The target was ETS-domain lacking, from Nymphalidae.

Target sequence: MPTQARCDRVPPASCDTWGVDLRALQEDDLPLDPRRWSRLEAGRWVSVRGGRPERFPMNGKALCLMTMDMFRAREPEHGLNIYQDFRRRLGKALALQELLEKLSK

Starting nanobody, numbered sequentially along the chain: QVQLVESGGGLVQAGDSLRLSCAASGRTFSSNAMGWFRQAPGKERERVASIDSSGSRTDYADSVKGRFTISRDNAKRTLYLQMNTLKPEDTAVYYCAADAFETGFYWGQGTQVTVSS

Folding the sequences together gives this model.
């Protein structure tokens, strides 16, 4: 779990605006939770990572079902890195979800 | 186009074994990676095991490693899942799937496995 960035001693009304740049948490235009990606968003993500989006005709939930080998079979050169990026994003989204669920209960 | 039909599910007791079968019709079985997936009530579908087209490379979810074995017989167009030492947590509908690359996954209709304590 990342440590919350500290605010200065005299913060503005929105500490998150000054202490934590919320745009820095968002790596790109995609939803932070890859399970919420549309097919088009997943395709653009694959393309940016050097893959062929037609080889990944699926949304984020469907991508969650794929193994490393399935990524590598689709993209021998880039598939491992694409897979690792997906799993990293999913891991962060799952960790955040778990934290928010504990706080709301 | 591929049609997948699962069989072999049922009600068993914890510690028992079951063998699931998935019969494939169509032209793409021997060229497709295949997998077994499961979905318990109120949960998302999850990967259980996968196998490449030749049968030489397999992968397993951590929760089933050492207990489940995926295999295939390309001549019979059949995918198998041997499930040993079953636990109540293994209770789910089990789905067979074929990875058809640009077409995505083809899915069977599923077979229920219920493990009672």
């Amino acid at each position: 779990m990342p440590t919350q960035a500290r605010c200065d001693r005299v913060p503005p009304a929105s500490c998150d605006t000054w202490g934590v740049d919320l745009r820095a948490l968002q790596e790109d235009d995609l939803p932070l939770d890859p399970r919420r990606w549309s097919r088009l968003e997943a395709g653009r993500w694959v393309s940016v990572r050097g893959g062929r989006p037609e080889r990944f005709p699926m949304n984020g939930k469907a991508l969650c079902l794929m193994t490393m080998d399935m990524f590598r079979a689709r993209e021998p050169e880039h598939g491992l890195n694409i897979y690792q990026d997906f799993r990293r994003r999913l891991g962060k989204a799952l960790a955040l979800q778990e934290l928010l669920e504990k706080l709301s209960k | 186009q591929v049609q997948l039909v699962e069989s072999g599910g049922g009600l068993v007791q914890a510690g028992d074994s079951l063998r699931l079968s998935c019969a494939a019709s169509g032209r793409t079985f021997s060229s497709n990676a295949m997998g077994w997936f499961r979905q318990a009530p109120g949960k998302e579908r999850e990967r259980v095991a996968s196998i490449d087209s030749s049968g030489s490379r397999t992968d397993y979810a951590d929760s089933v490693k050492g207990r489940f074995t995926i295999s295939r017989d390309n001549a019979k167009r059949t995918l198998y899942l041997q499930m040993n030492t079953l636990k109540p947590e293994d209770t789910a509908v089990y789905y067979c799937a074929a990875d058809a690359f640009e077409t995505g996954f083809y899915w069977g209709q599923g077979t229920q496995v219920t493990v009672s304590s």

All structures and binding effects described here were computed, not measured.

## Design 1: S50->D

The substitution S50->D, in the nanobody's CDR2, reduced predicted binding. The serine had only grazed target residues T67 and M70, and with aspartate the complex could not be modelled reliably. A charged group may have been costly to bury beside a threonine and a methionine, neither of which could balance it. The starting sequence remained the template, the best design so far and the basis for the next.

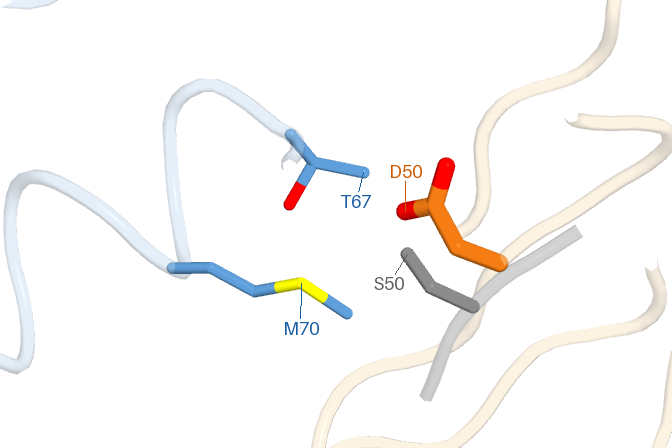
S50->D beside target T67 and M70, with the old side chain gray, the new one orange and the target residues blue. Each close-up shows one of several predicted models, with close polar atoms joined by dashes; some don't hold up in repeat predictions, and the text doesn't count them.

## Design 2: D59->N + T103->E

Together, D59->N in CDR2 and T103->E in CDR3 were expected to help. Both positions made only light contact before and after, 59 with target T67 and 103 with target P57. Elsewhere, binder R47 gained a hydrogen bond to the backbone of target L65, while binder F101 stopped resting against target R55. These shifts did not clearly explain the gain, and neither substitution could be credited alone. Both entered the template.

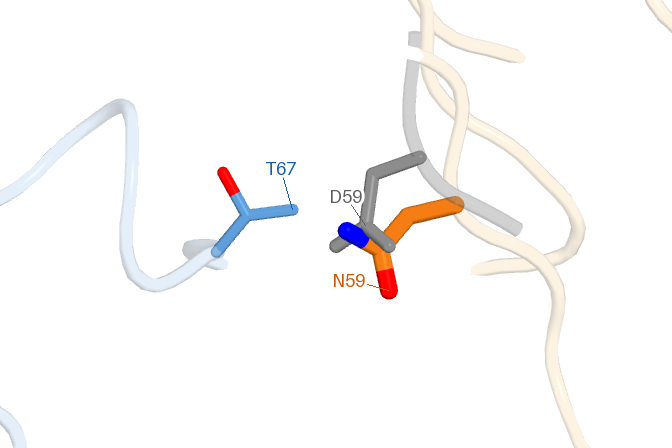
D59->N next to target T67.

## Design 3: F101->W

Predicted binding was greatly reduced by F101->W in CDR3. The phenylalanine had lain against target A73 and R74, whereas the tryptophan variant had no dependable placement on the target. Tryptophan kept the aromatic character but added a second ring, so the likely problem was too much bulk. The template kept F101.

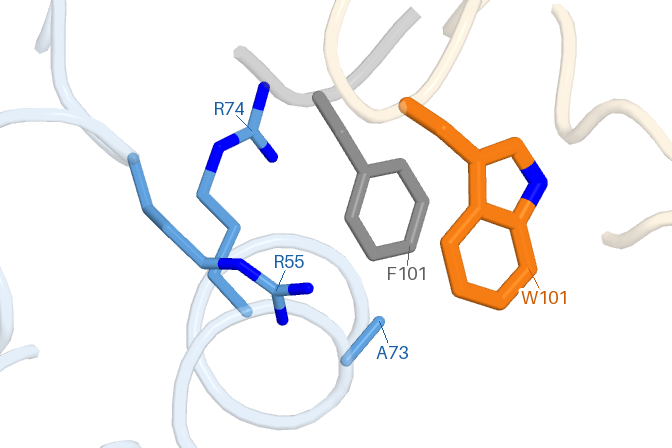
F101->W overlaid on the template's pose, with target R55, A73 and R74.

## Design 4: F101->G

Removing the same side chain with F101->G was expected to hurt badly. Glycine offered nothing to replace the ring's contact with target A73 and R74, and no convincing complex emerged. The position probably needed some nonpolar surface, and glycine may also have loosened the loop by allowing more backbone conformations. The substitution was dropped.

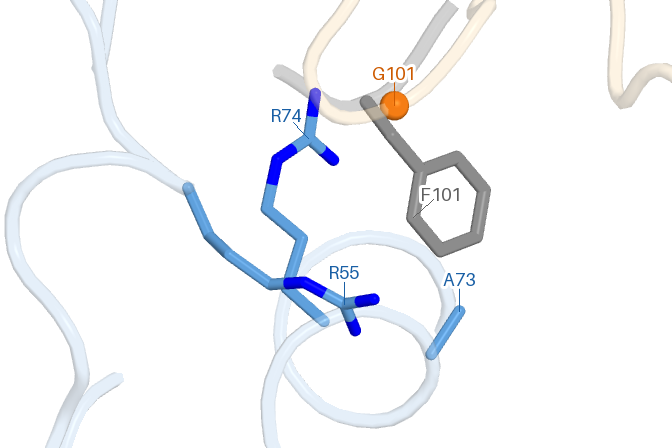
F101->G laid onto the template's pose near target R55, A73 and R74.

## Design 5: F101->E + G104->W

The CDR3 pair F101->E + G104->W sharply reduced predicted binding. Glutamate replaced the ring that had met target A73 and R74, and tryptophan replaced a glycine that had brushed target P57 and M58. The new contacts were too uncertain to read. Lost hydrophobic packing at 101, crowding at 104 or both could have been responsible, and neither change was kept.

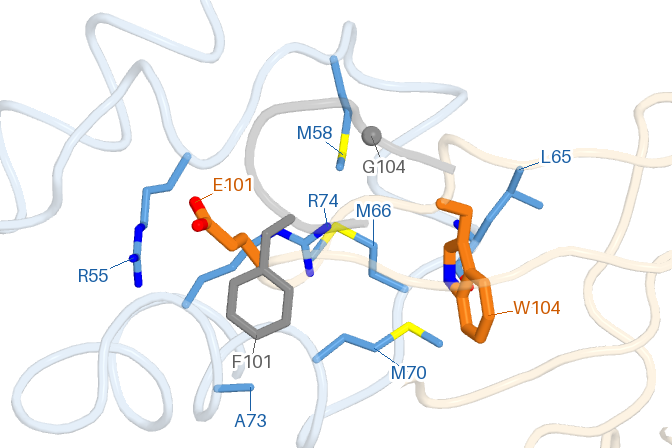
F101->E + G104->W superimposed on the template's pose, with target residues including R55, M58, A73 and R74.

## Design 6: S50->R

With S50->R in CDR2, predicted binding was much reduced. The serine had sat just within reach of target T67 and M70, and the arginine variant could not be positioned with confidence. Since aspartate had also scored poorly, the site seemed to disfavor either charge, and arginine's length may have added crowding. The template stayed as it was.

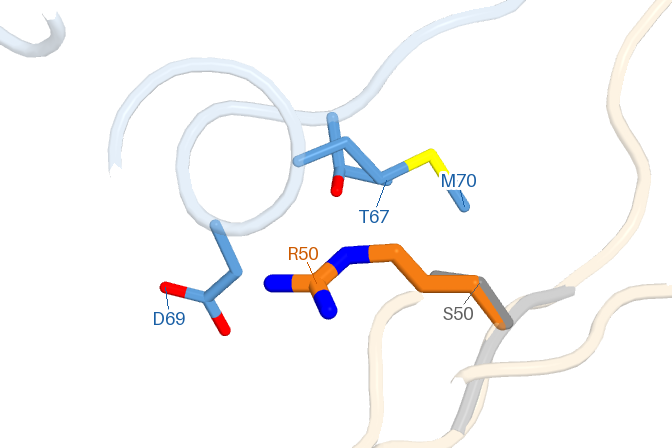
S50->R overlaid on the template's pose beside target T67, D69 and M70.

## Design 7: R57->H

R57->H, also in CDR2, was expected to hurt. The arginine had formed a salt bridge with target D69, although it lay close to the like charge of target R72. Histidine, shorter and mostly neutral, scarcely reached D69, and binder R47 lost its hydrogen bond to the backbone of target L65. The salt bridge was apparently worth more than any relief from repulsion, and R57 was retained.

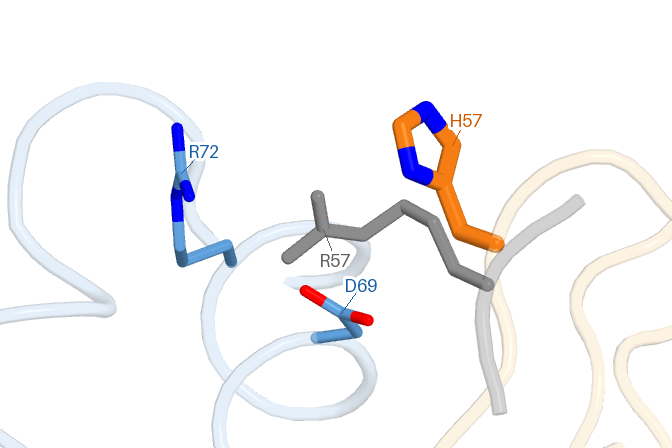
R57->H with target D69 and R72.

## Design 8: F101->V

Predicted binding was improved by F101->V in CDR3. Where phenylalanine had leaned on target A73 and R74, valine settled against target R55. An arginine has a stretch of hydrocarbon below its charged tip, which can support a nonpolar neighbor. Valine's compact shape, branched at the beta carbon, may have suited that surface while restraining the loop. V101 became part of the template.

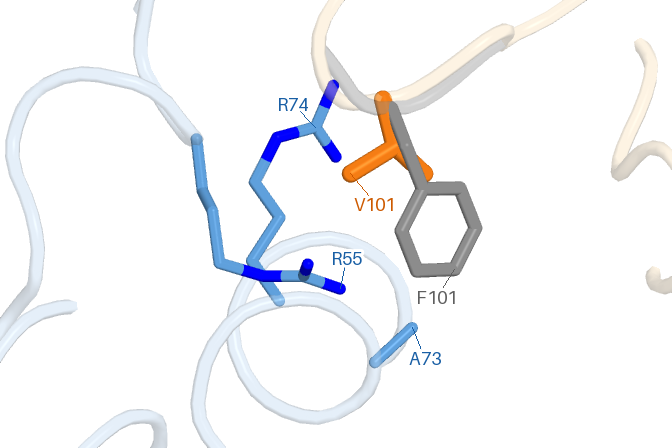
F101->V among target R55, A73 and R74.

## Design 9: E102->Q

At the next CDR3 position, E102->Q reduced predicted binding. Glutamate had both lain along target R55 and formed a salt bridge with it, while glutamine only skimmed target E54, R55 and P57. Binder V101 also lost its packing against R55, gaining a backbone hydrogen bond to target R74. Because glutamine is nearly the same size as glutamate, the result pointed to the importance of the negative charge. The template kept E102.

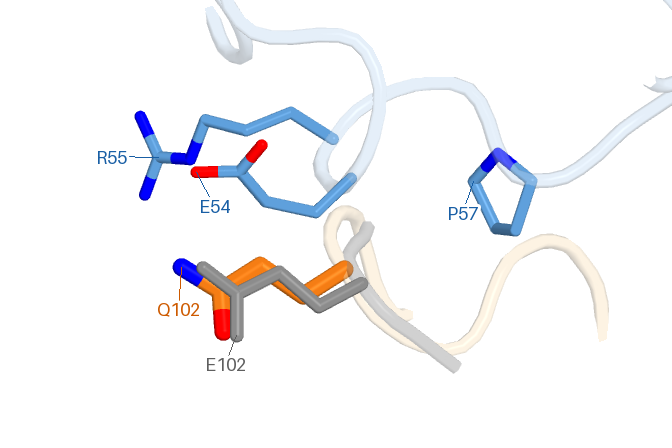
E102->Q near target E54, R55 and P57.

## Design 10: V101->L

V101->L left predicted binding essentially unchanged. Leucine gave up valine's contact with target R55, instead fitting against target A73 and R74 and making a backbone hydrogen bond to R74. The two arrangements appeared to be of similar value, suggesting that a medium-sized aliphatic residue could sit here in more than one way. Valine stayed in the template.

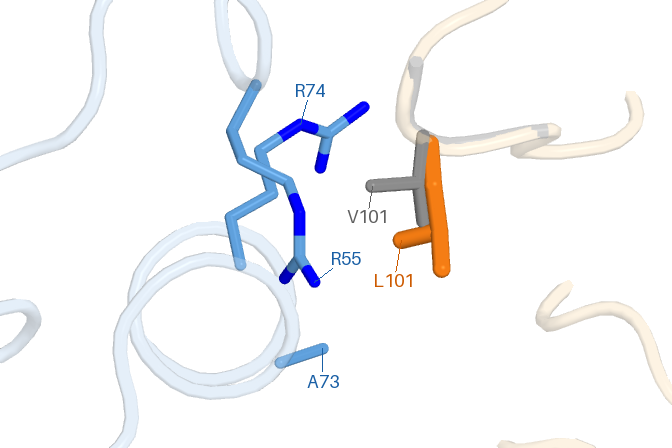
V101->L with target R55, A73 and R74.

## Design 11: F105->L

A large reduction in predicted binding followed F105->L in CDR3. The phenylalanine had pressed against target M70, and the leucine variant yielded no trustworthy model of the complex. Aromatic rings pair well with methionine's polarizable sulfur, so leucine may have lacked the necessary flat face or reach despite being hydrophobic. F105 was retained.

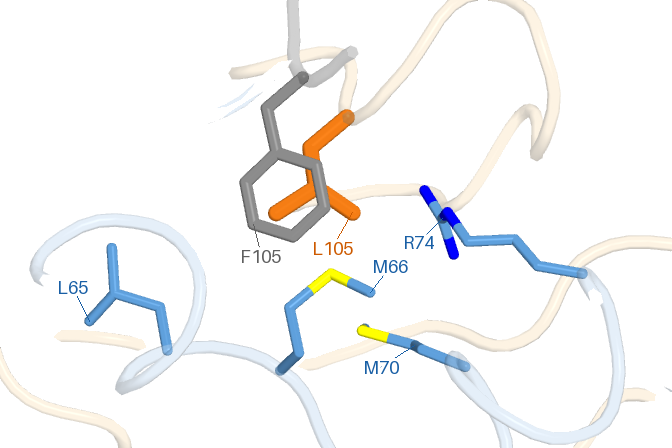
F105->L beside target L65, M66, M70 and R74.

## Design 12: S50->F + R57->H

Combining S50->F + R57->H in CDR2 was expected to hurt severely. The pair put a large ring where serine had lightly touched target T67 and M70, and removed the arginine that bridged to target D69. No reliable binding geometry was found. R57->H alone had been less damaging on an earlier template, which suggested that bulk at 50 added to the loss, although S50->F was not tested separately. Both were discarded.

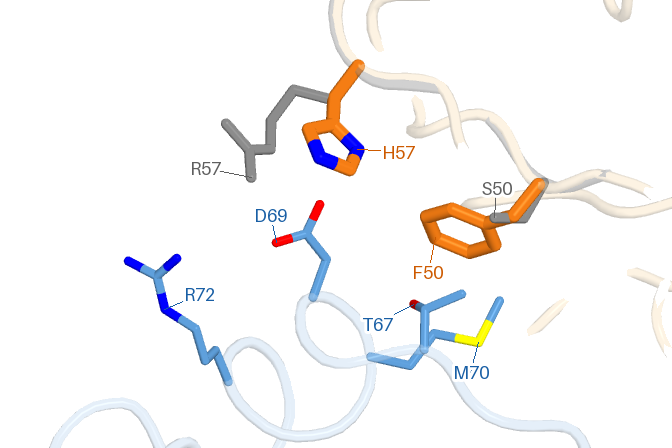
S50->F + R57->H laid onto the template's pose, with target T67, D69, M70 and R72.

## Design 13: E102->D

Predicted binding was reduced when E102->D shortened this CDR3 side chain. Aspartate preserved the salt bridge with target R55 but no longer lay along it. As in the glutamine variant, binder V101 traded its contact with R55 for a backbone hydrogen bond to target R74. The two results implied that position 102 needed both the charge and the length of glutamate, which remained in the template.

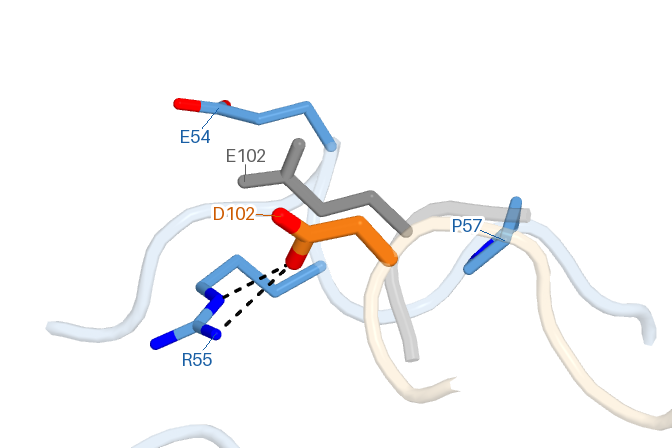
E102->D near target E54, R55 and P57.

## Design 14: S50->T

The CDR2 substitution S50->T was expected to help. Serine's glancing contact with target T67 and M70 became close packing against both. Threonine kept the hydroxyl and added a methyl group, plausibly filling a small gap that had not suited charged or much larger residues. T50 was carried forward.

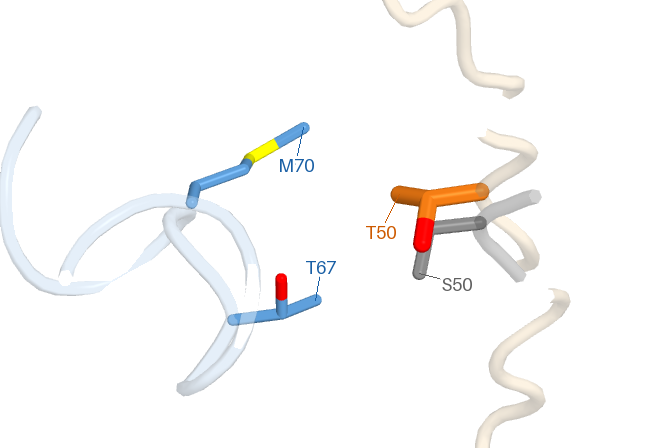
S50->T beside target T67 and M70.

## Design 15: D99->Q + G104->F

D99->Q + G104->F, both in CDR3, greatly reduced predicted binding. The aspartate had formed a salt bridge with target R74, and the glycine had just reached target P57. The variant's position on the target was uncertain. Neutralizing 99 removed the charge needed for that bridge, while a ring at 104 may have crowded the interface or distorted the loop. Their effects could not be separated, and the template was left alone.

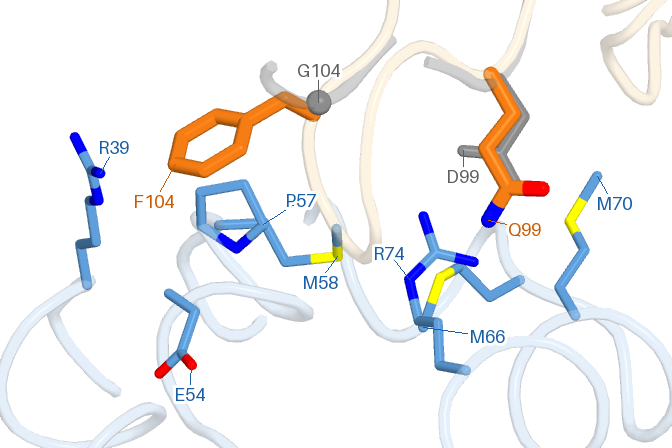
D99->Q + G104->F overlaid on the template's pose, with target residues including P57, M58, M70 and R74.

## Design 16: V101->I

With V101->I in CDR3, predicted binding was improved. Isoleucine held on to valine's contact with target R55, and binder F105 now packed against target M66 as well as M70. Isoleucine shares leucine's size but valine's beta branching, so the comparison suggested that an extra carbon paid off when that branching was preserved. I101 joined the template.

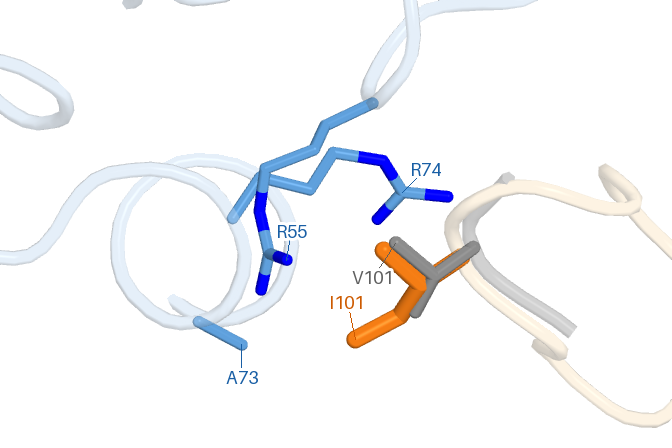
V101->I among target R55, A73 and R74.

## Design 17: G104->F + F105->I

The adjacent CDR3 substitutions G104->F + F105->I were expected to hurt a great deal. Glycine had grazed target P57 and phenylalanine had rested on target M66 and M70, but the variant gave no credible arrangement to compare. The loss was consistent with the earlier leucine result at 105, though bulk at 104 could also have contributed. Neither substitution was adopted.

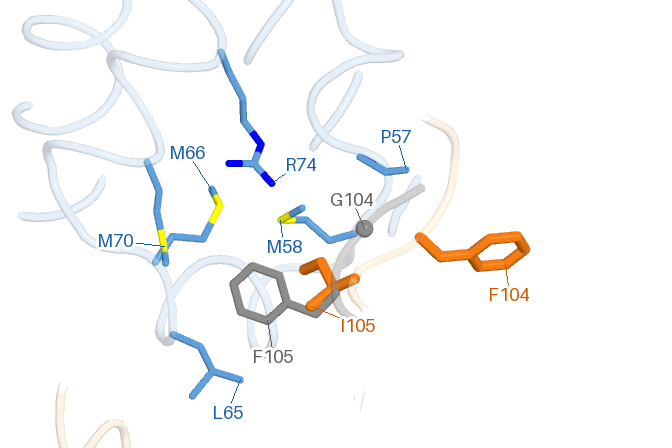
G104->F + F105->I superimposed on the template's pose, with target residues including P57, M58, M66 and M70.

## The final design

Design 16 was the best overall, with predicted binding greatly improved over the start and a confidently modelled interface. It carried S50->T + D59->N + F101->I + T103->E.

Final sequence: QVQLVESGGGLVQAGDSLRLSCAASGRTFSSNAMGWFRQAPGKERERVATIDSSGSRTNYADSVKGRFTISRDNAKRTLYLQMNTLKPEDTAVYYCAADAIEEGFYWGQGTQVTVSS

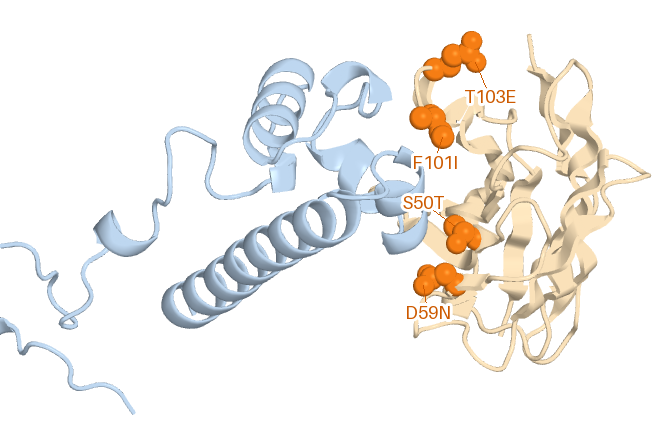
The whole final complex, with the target pale blue, the binder pale orange and the side chains that differ from the start as orange spheres.

## What the target wanted from a binder

The predictions favored close packing over target L65, M66, T67 and M70. Binder framework residues F37 and W107 covered L65, while R47 lay against T67 and hydrogen-bonded to the backbone of L65 and M66, although these framework positions were never varied. An aromatic ring at binder 105 was preferred against M66 and M70, and a small, neutral threonine at 50 against T67 and M70. Binder N59 also packed against T67 in the final model, but its benefit was seen only together with E103.

Around this patch, the models favored complementary charges. Binder R57 paired with target D69, and binder E102 with target R55, where both charge and reach appeared to count. Binder D99 and E44 bridged to target R74 and K61 respectively, though their individual value was not isolated. At binder 101, a medium-sized aliphatic side chain did best, with isoleucine against target R55 ahead of valine and leucine.

The predictions argued against charge, and probably bulk, at binder 50, histidine at 57, tryptophan or glycine at 101, a shorter or neutral residue at 102, and loss of the ring at 105. Large aromatics at 104 appeared only in strongly disfavored pairs, so glycine remained the safer choice there.